# Nanobody design against a Rubrobacter monooxygenase

The target is a monooxygenase from Rubrobacter, possibly a single domain of the protein.

Target sequence: MHVQIITFGLAGLSDEEYRSNCEAIAPAFTQLPGLIGKTWLANAETNTYGGVYLWRDRRAMENYEASDIYRGMLANPHLVGVNARSFSVIEAATSVTSNLDGPDRYEPETRLQYAPGGAVFLP

Starting nanobody: EVQLVESGGGLVQPGGSLRLSCAASGRYDRILLMGWFRQAPGKGRELVASINAKGSKTYYPDSVEGRFTISRDNAKRMVYLQMNSLRAEDTAVYYCAAYSPDSVSFGFNYWGQGTQVTVSS

Here is the predicted structure of the unmutated complex.
Amino acid sequence: MHVQIITFGLAGLSDEEYRSNCEAIAPAFTQLPGLIGKTWLANAETNTYGGVYLWRDRRAMENYEASDIYRGMLANPHLVGVNARSFSVIEAATSVTSNLDGPDRYEPETRLQYAPGGAVFLP
Amino acid sequence: EVQLVESGGGLVQPGGSLRLSCAASGRYDRILLMGWFRQAPGKGRELVASINAKGSKTYYPDSVEGRFTISRDNAKRMVYLQMNSLRAEDTAVYYCAAYSPDSVSFGFNYWGQGTQVTVSS
Repeated sequence: MHVQIITFGLAGLSDEEYRSNCEAIAPAFTQLPGLIGKTWLANAETNTYGGVYLWRDRRAMENYEASDIYRGMLANPHLVGVNARSFSVIEAATSVTSNLDGPDRYEPETRLQYAPGGAVFLP
Repeated sequence: EVQLVESGGGLVQPGGSLRLSCAASGRYDRILLMGWFRQAPGKGRELVASINAKGSKTYYPDSVEGRFTISRDNAKRMVYLQMNSLRAEDTAVYYCAAYSPDSVSFGFNYWGQGTQVTVSS
């Protein structure tokens, strides 16, 4: 598995508008070959937004980087300072910590993928 | 470079049904999502359904889930919204929209002119 972390700031687009547009376009990402999951990120206090992508392999991530979605993101004047980093997953360690949402844990409501410590959940 | 034309709006009783149609022309092959939005007087536009390019994935907000169904016929370049169990709060102008990522927009970037749906006894 391969993780990609993309961050950026907003210019001329409010936090509310960004969140609403993310909700509207998220279904387009469900058809990306090899995408296992995407965690959509927002921090209005630091004007920092983005996503954490979990890819089946590095090739799937590289195919996304060649896509119209990715090129559109890089060229979008509302998304400034785009930064992208990628990592291979340390699978054995990740497996140990990937299912921590059990009966004895702190329980904010429905947090299956958001429990601290998973690669998709970014500690 | 995508044109969208809606049809099928009208007046219907509460509990009734309507089917909206959207004809797409232009660069259809670059469209990643088709969707239906609605706008009630004094409110912002709200997404009520979307469907991916293949037609294999759909999305509905809780307010319409189980009542509205989006579908598409790619051979005819048509998108449909079947609206069942209509309520007064569904009264709005309904817009067909497309998301085709490009260098100047974020979110749905092509819009039809809208079709009025009125649910009234």

The site is largely helical. One stretch of the target offers the nonpolar Ala24, Ile25, Pro27 and Ala28, followed by Thr30 and Gln31, and another contributes Asp68 and Ile69. The starting binder covers the first mainly with Leu33, Tyr59, Tyr99, Phe106 and Phe108. Its Pro101 rests on the second, and its Arg30 forms a salt bridge with target Asp68.

All structures and binding effects here come from computation, not from experiment. Numbering is sequential along each chain and follows no antibody scheme. Mutations are always in the binder, and each mutant is compared with the parent, the best design up to that point.

## 1. K57S/D102S

K57S/D102S probably leaves the binder holding the target more tightly. In CDR2, Lys57 lies against target Thr30, whereas serine only grazes Gln31. In CDR3, residue 102 gives up a faint contact with target Gly72, and binder Phe106 gains a backbone hydrogen bond to target Asn21. Removing two peripheral charges may help the loops settle, though neither mutation is isolated. This mutant becomes the parent.

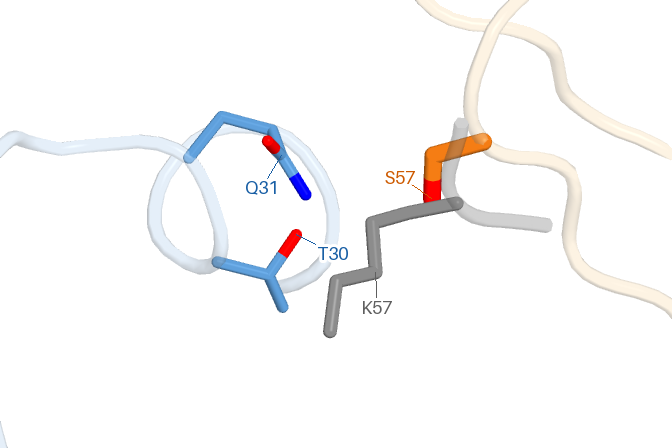
K57S beside target Thr30 and Gln31, with the old side chain in gray, the new one in orange and target residues in blue. Only one of the repeated predictions is pictured each time, with dashes for its possible hydrogen bonds; the description keeps to bonds found in a majority of the models.

## 2. Y99E/F108S

Once Y99E/F108S is made, the predicted interaction is undermined. In the parent, both CDR3 rings cover target Ile25, with Tyr99 also reaching Ala28 and Phe108 reaching Ala24. The mutant has no reliable pose, but a charge and a small hydroxyl are presumably poor partners for this nonpolar patch. The parent stays.

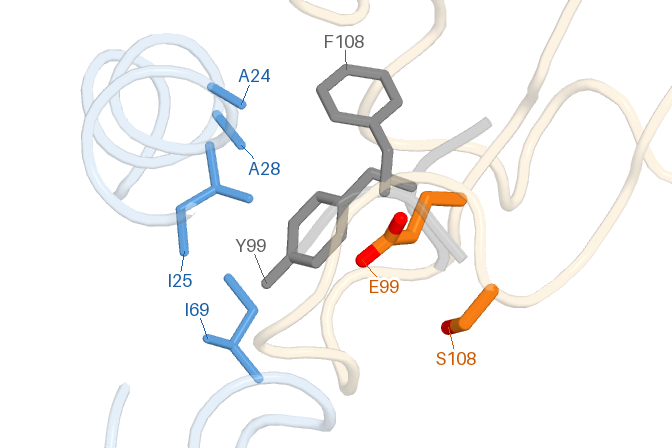
Y99E/F108S with target Ala24, Ile25, Ala28 and Ile69.

## 3. S57N/V104I

Consider S57N/V104I. Relative to the parent, the computed affinity is lowered. Asn57 makes a hydrogen bond to target Thr30 that serine lacks. Val104 skims the target's Asn76–His78 loop, while isoleucine brushes only Pro77. The new bond evidently does not rescue the pair, and neither mutation is kept.

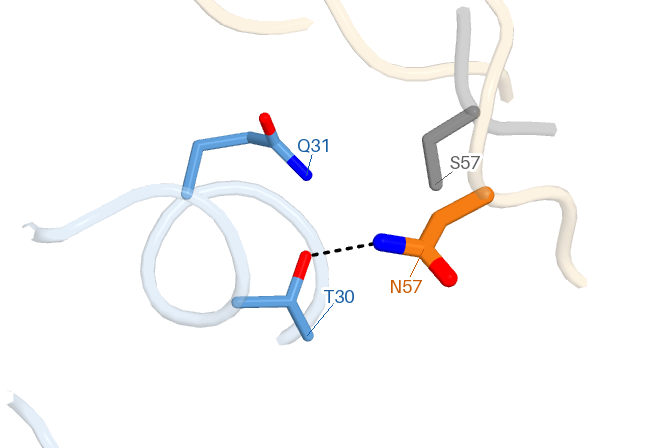
S57N with target Thr30 and Gln31.

## 4. L32V/L33Y

L32V/L33Y probably leaves the binder holding the target much less tightly. In the parent's CDR1, Leu32 meets target Ile69, and Leu33 sits on Ile25, Pro27 and Ala28. Valine may fall short and tyrosine may crowd the helix, but the mutant's placement is too uncertain to tell. Both leucines remain.

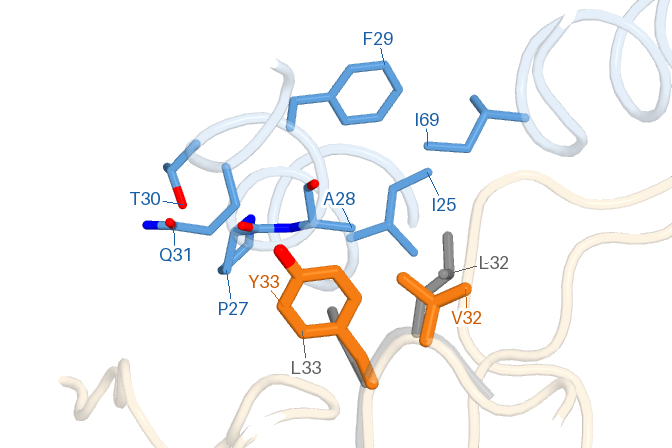
L32V/L33Y laid onto the parent's pose, with target Ile25, Pro27 to Gln31, and Ile69.

## 5. L33M/F106N

With L33M/F106N made, the modelled interaction is weakened. Methionine keeps residue 33 nonpolar, but asparagine removes a ring that lies against target Leu13, Tyr18, Asn21, Cys22 and Ile25. Losing that broad contact is a plausible cause, although no dependable pose emerges. The parent is unchanged.

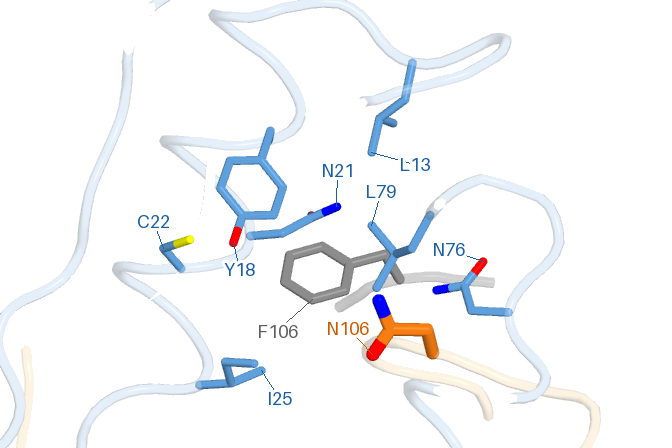
F106N with target Leu13, Tyr18, Asn21, Cys22, Ile25, Asn76 and Leu79.

## 6. L33Q/G107K

Consider L33Q/G107K. Predicted affinity falls far below the parent's. Glutamine brings an amide to leucine's nonpolar seat on target Ile25, Pro27 and Ala28. Lysine adds length and charge where Gly107 lies just within reach of target Asn21 and Ile25. Either could interfere, and there is no trustworthy pose to judge from. Both are dropped.

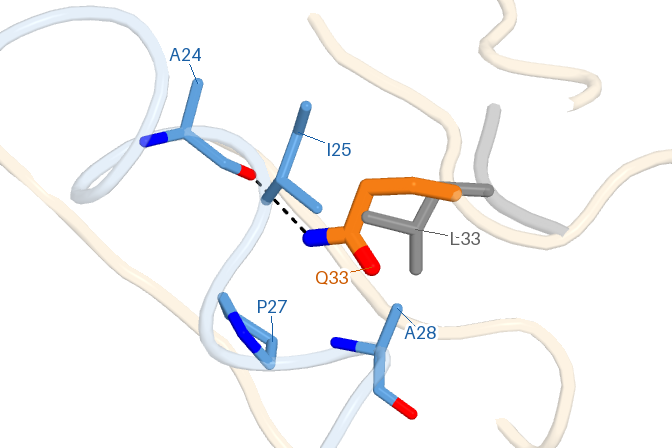
L33Q with target Ala24, Ile25, Pro27 and Ala28.

## 7. L33A/F106Y

L33A/F106Y probably leaves the binder holding the target much more tightly. Ala33 retains only a light touch on target Ala28, and the pose shifts. Tyr106 leaves phenylalanine's site around target Tyr18 for Gly72, Asn76, Pro77 and His78, a more polar setting that may suit its hydroxyl.

Binder Ser50 now sits on target Ala24 and hydrogen-bonds to its backbone, and binder Asn52 meets target Pro27. The Arg30 salt bridge is lost, as is a backbone bond from binder Ser105 to target Asn76. A smaller residue 33 may let CDR2 approach the helix, but the credit belongs to the pair. This mutant is the new parent.

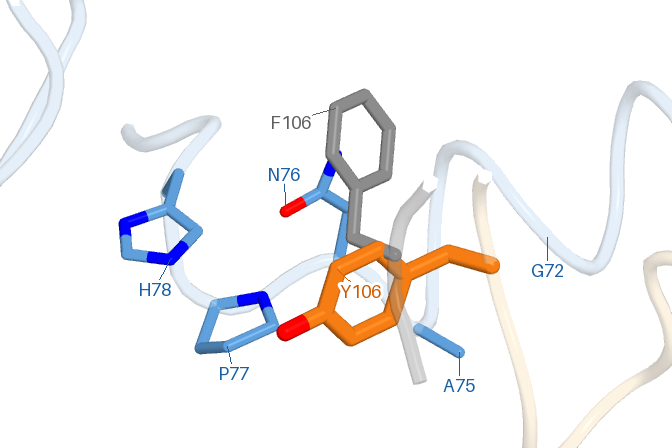
F106Y, with the old binder laid onto the new pose, beside target Gly72 and Ala75 to His78.

## 8. S102A/S103A

Once S102A/S103A is made, the computed interaction is undermined. In the parent, Ser102 makes a backbone-to-backbone hydrogen bond with target Gly72, and Ser103 leans on Arg71. Ala102 merely grazes target Asp68, Ala103 has no stable contact, and binder Tyr106 leaves Gly72. Since alanine has the same backbone groups, the lost bond suggests that the loop moves. The serines stay.

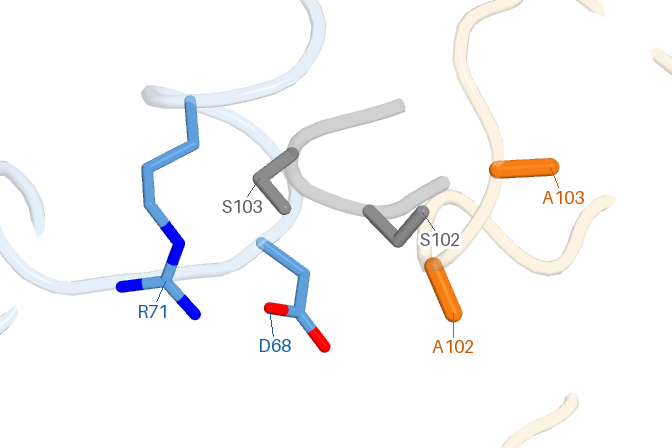
S102A/S103A with target Asp68 and Arg71.

## 9. K54E/F108Y

Consider K54E/F108Y. Predicted affinity is neither clearly raised nor lowered. Glu54 keeps lysine's contacts with target Gln31 and adds a hydrogen bond. Tyr108 still covers target Ala24 and Ile25 and also bonds to the Ala24 backbone. Binder Ser50 gains a bond to the backbone of target Glu23, while binder Tyr59 loses target Pro27. The added bonds may simply replace bonds to water, and the parent is retained.

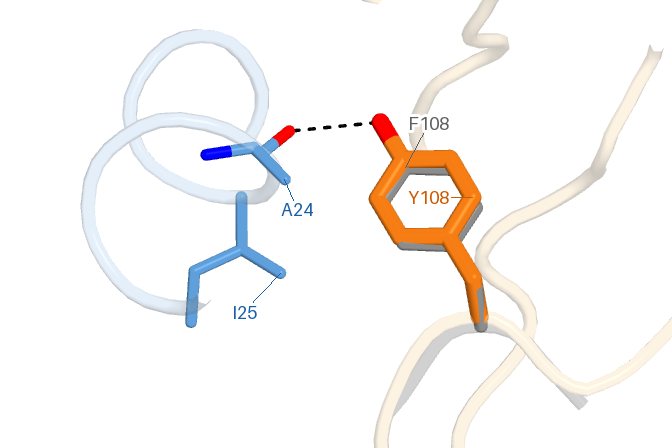
F108Y with target Ala24 and Ile25.

## 10. S57G/Y99F

S57G/Y99F probably leaves the binder holding the target far less tightly. Ser57 rests on target Pro27 and Thr30 in this parent, but glycine hardly reaches Pro27. Phe99 covers target Ile25 and Ala28 as tyrosine does. Binder Ser102 and Ser103 lose their hold on target Gly72 and Arg71, and binder Tyr106 slides from target Pro77 toward Ile25 and Met73. These small mutations appear to unsettle CDR3, and neither is kept.

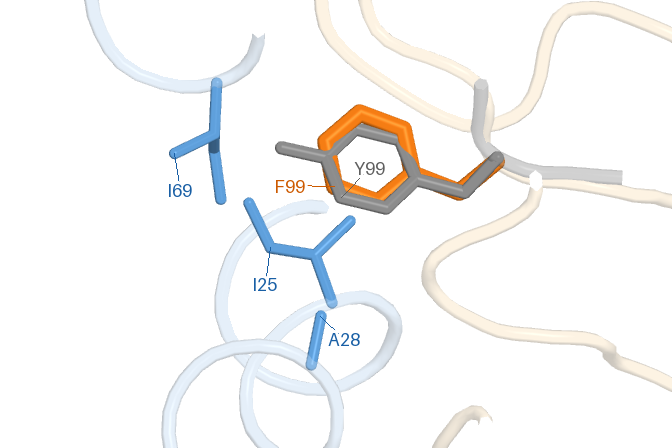
Y99F with target Ile25, Ala28 and Ile69.

## 11. A53P/Y106W

Once A53P/Y106W is made, the predicted interaction is severely undermined. Ala53 hydrogen-bonds to target Gln31 through its backbone, while proline, which has no amide hydrogen, only rests against it. Trp106 abandons the target's Asn76–His78 loop for Tyr18, Asn21, Ile25 and Met73, keeping Gly72. Binder Asn52, Ser57 and Tyr59 all lose packing on the helix, so both loops seem disturbed. The parent stands.

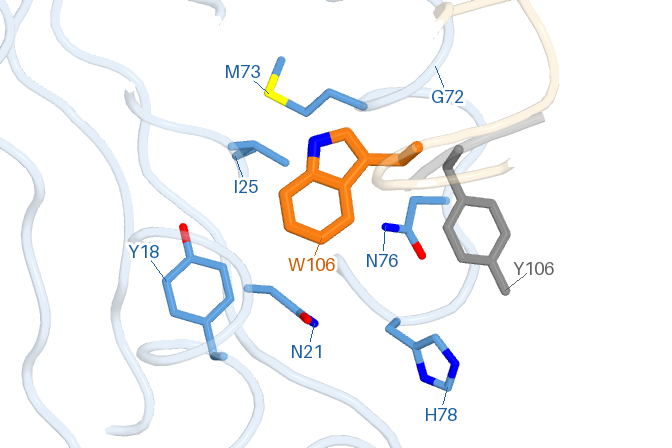
Y106W with target Tyr18, Asn21, Ile25, Gly72, Met73, Asn76 and His78.

## 12. A53H/Y59K

Consider A53H/Y59K. Computed affinity drops sharply from the parent's. His53 preserves the backbone bond to target Gln31. Lys59 lies on target Glu23 and Pro27 but lacks tyrosine's hydrogen bond to Glu23, and it forms no salt bridge despite the opposite charges. The Arg30 salt bridge returns, while binder Ser102 and Tyr106 lose target Gly72, which may matter more. The mutant is set aside.

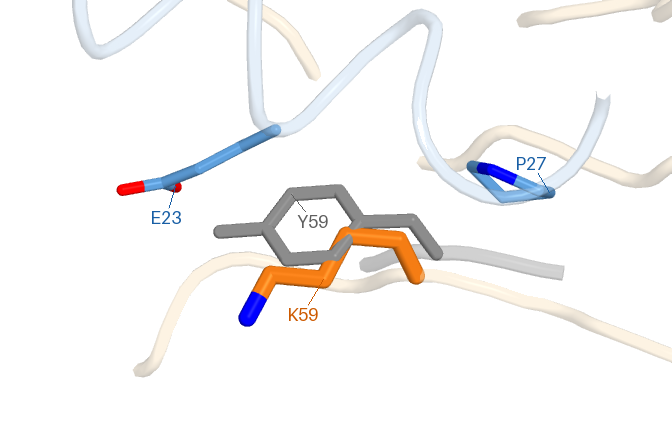
Y59K with target Glu23 and Pro27.

## 13. S50N/S105W

S50N/S105W probably leaves the binder holding the target much less tightly. Asn50 extends serine's contacts with target Ala24 to Pro27 and the Glu23 backbone. Where Ser105 only skims target Gly72 and Ala75, tryptophan presses on Ile25, Gly72 and Leu79 and makes a backbone bond to Asn76. However, the pose shifts: binder Ser57 and Tyr59 leave target Pro27, and the Ser102 backbone bond breaks. The added bulk seems to displace existing contacts, and the parent stays.

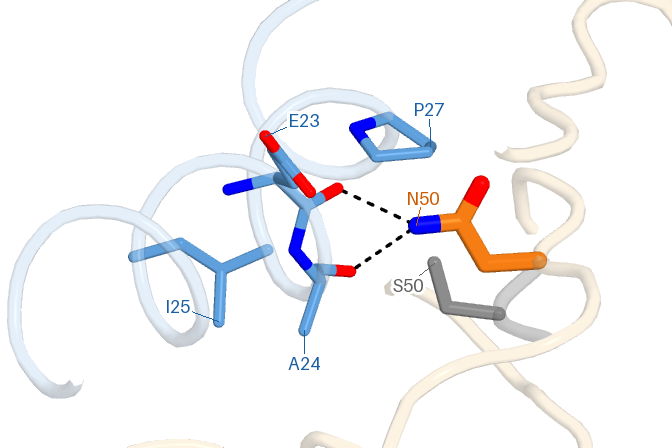
S50N with target Glu23, Ala24, Ile25 and Pro27.

## 14. S57A/T58V

With S57A/T58V made, the modelled interaction is preserved about as in the parent. Ala57 keeps target Thr30 but not Pro27, and Val58 brushes Pro27 as threonine does. The Arg30 salt bridge reappears without a clear net benefit. Neither hydroxyl looks essential, but the mutations are not carried forward.

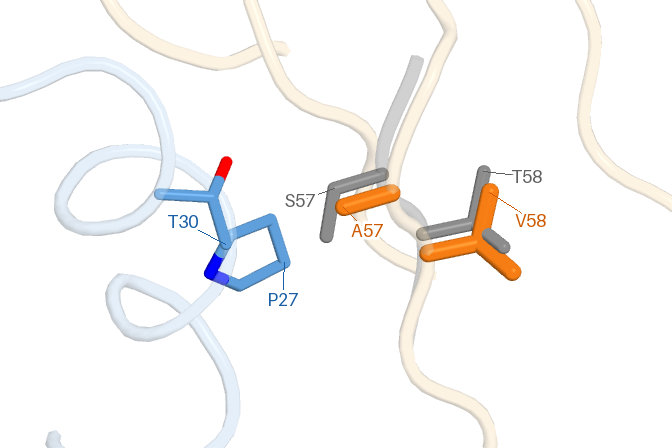
S57A/T58V with target Pro27 and Thr30.

## 15. Y59F/F108L

Consider Y59F/F108L. Predicted affinity is roughly level with the parent's. Phe59 still touches target Glu23 but loses the hydrogen bond and the Pro27 contact. Leu108 covers target Ala24 and Ile25, suggesting that this position needs no ring. Possible compensation comes from the Arg30 salt bridge, binder Phe37 meeting target Ala24, and binder Ser50 bonding to the target Glu23 backbone. The parent is kept.

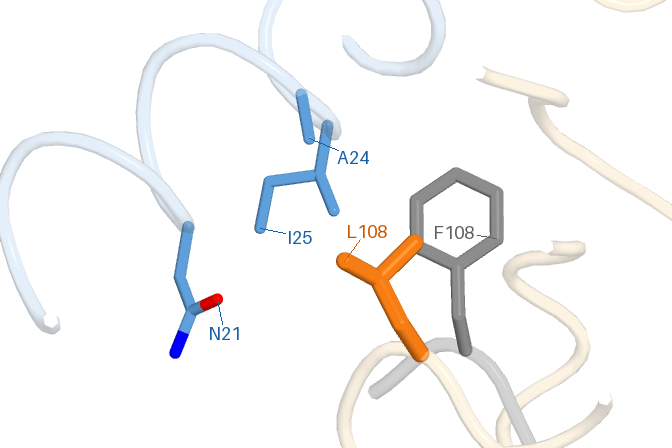
F108L with target Asn21, Ala24 and Ile25.

## 16. P101Y/Y106L

P101Y/Y106L probably leaves the binder holding the target less tightly. Tyr101 takes over proline's contacts with target Asp68 and Ile69. Leu106 keeps target Asn76 but trades Gly72, Pro77 and His78 for Leu13, Tyr18 and Leu79. Binder Ser105 gains a backbone bond to target Asn76, while Ser50 loses its packing and Ser102 and Ser103 lose their contacts. Proline's rigidity, tyrosine's fit or both may be needed to hold CDR3. Neither mutation is adopted.

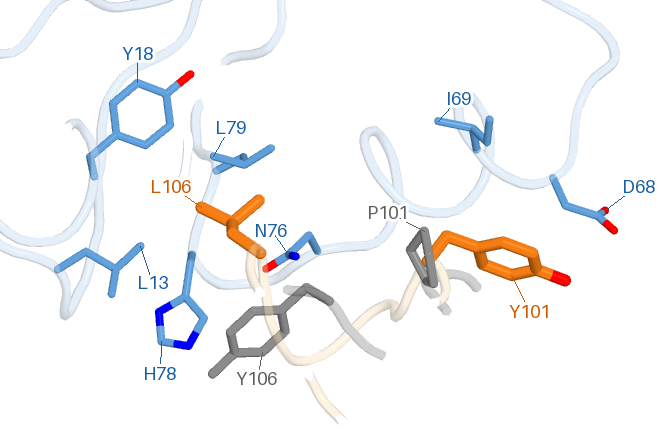
P101Y/Y106L, with the old binder laid onto the new pose, beside target Leu13, Tyr18, Asp68, Ile69, Asn76, His78 and Leu79.

## 17. S50A/F108W

Once S50A/F108W is made, the predicted interaction is weakened. Ala50 cannot make serine's hydrogen bond to the backbone of target Ala24, and it only grazes Ala24 and Pro27. Trp108 covers target Ala24 and Ile25 like phenylalanine. The missing bond is the visible change, though tryptophan's bulk could also contribute. The parent remains.

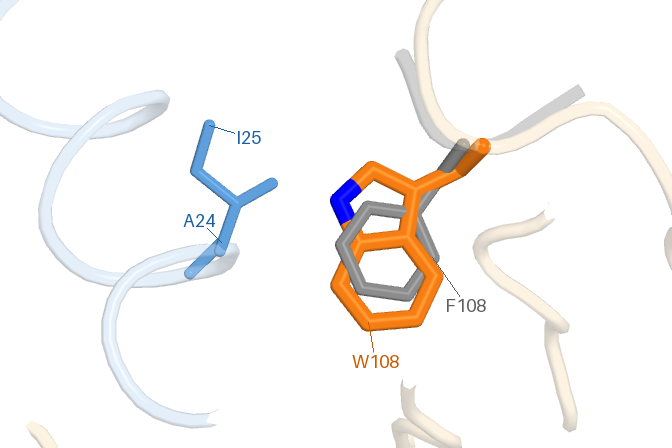
F108W with target Ala24 and Ile25.

## 18. S57N/S103G

Consider S57N/S103G. Relative to the parent, the computed affinity is lowered. Asn57 keeps target Thr30 but loses Pro27, and Gly103 swaps packing on target Arg71 for scattered light contacts. Binder Ala33 settles on target Ala28, but binder Tyr59 leaves Pro27, and Ser102 and Tyr106 leave Gly72. Glycine may loosen CDR3, although Asn57 also appears in mutant 3 and could share the blame. The parent is retained.

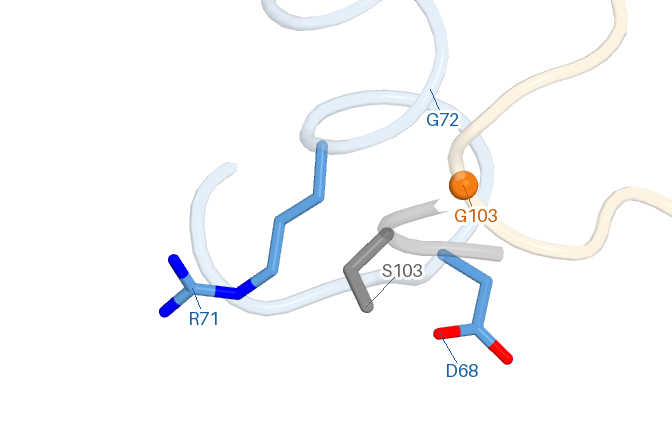
S103G with target Asp68, Arg71 and Gly72.

## The resulting design

The best design is mutant 7, which carries L33A/K57S/D102S/F106Y. It is predicted to bind far more tightly than the starting nanobody, with a confidently modelled interface.

Final sequence: EVQLVESGGGLVQPGGSLRLSCAASGRYDRILAMGWFRQAPGKGRELVASINAKGSSTYYPDSVEGRFTISRDNAKRMVYLQMNSLRAEDTAVYYCAAYSPSSVSYGFNYWGQGTQVTVSS

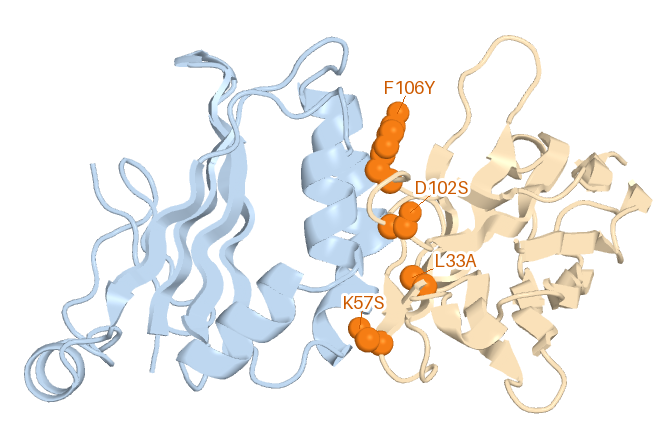
The whole final complex, with the target in pale blue, the binder in pale orange and side chains that differ from the start as orange spheres.

## What the target wants from a binder

The predictions favor hydrophobic cover over target Ala24, Ile25 and Ala28, supplied by binder Tyr99 and Phe108. Tyrosine or leucine appears acceptable at 108. Binder Leu32 and Pro101 cover target Ile69.

Along the first helix they favor a close-fitting CDR2: Ser50 bonded to the backbone of target Ala24, Asn52 and the backbones of residues 53 and 54 engaging target Gln31, serine or alanine at 57, and an aromatic ring at 59 against target Glu23.

They also favor a small Ala33 paired with Tyr106, which lies on target Gly72 and the Asn76–His78 loop. Binder Ser102 and Ser103 hold CDR3 against target Gly72 and Arg71, and every mutant that loses the Ser102 backbone bond is predicted to bind less well.

Because mutations come in pairs, the warnings for single positions are tentative. The predictions discourage charged or small polar residues over the hydrophobic patch, added bulk at 33, 50, 53 or 105, glycine at 57 or 103, and replacing Tyr106. Extra hydrogen bonds or the Arg30 salt bridge do not appear worth disturbing the fit of CDR2 and CDR3.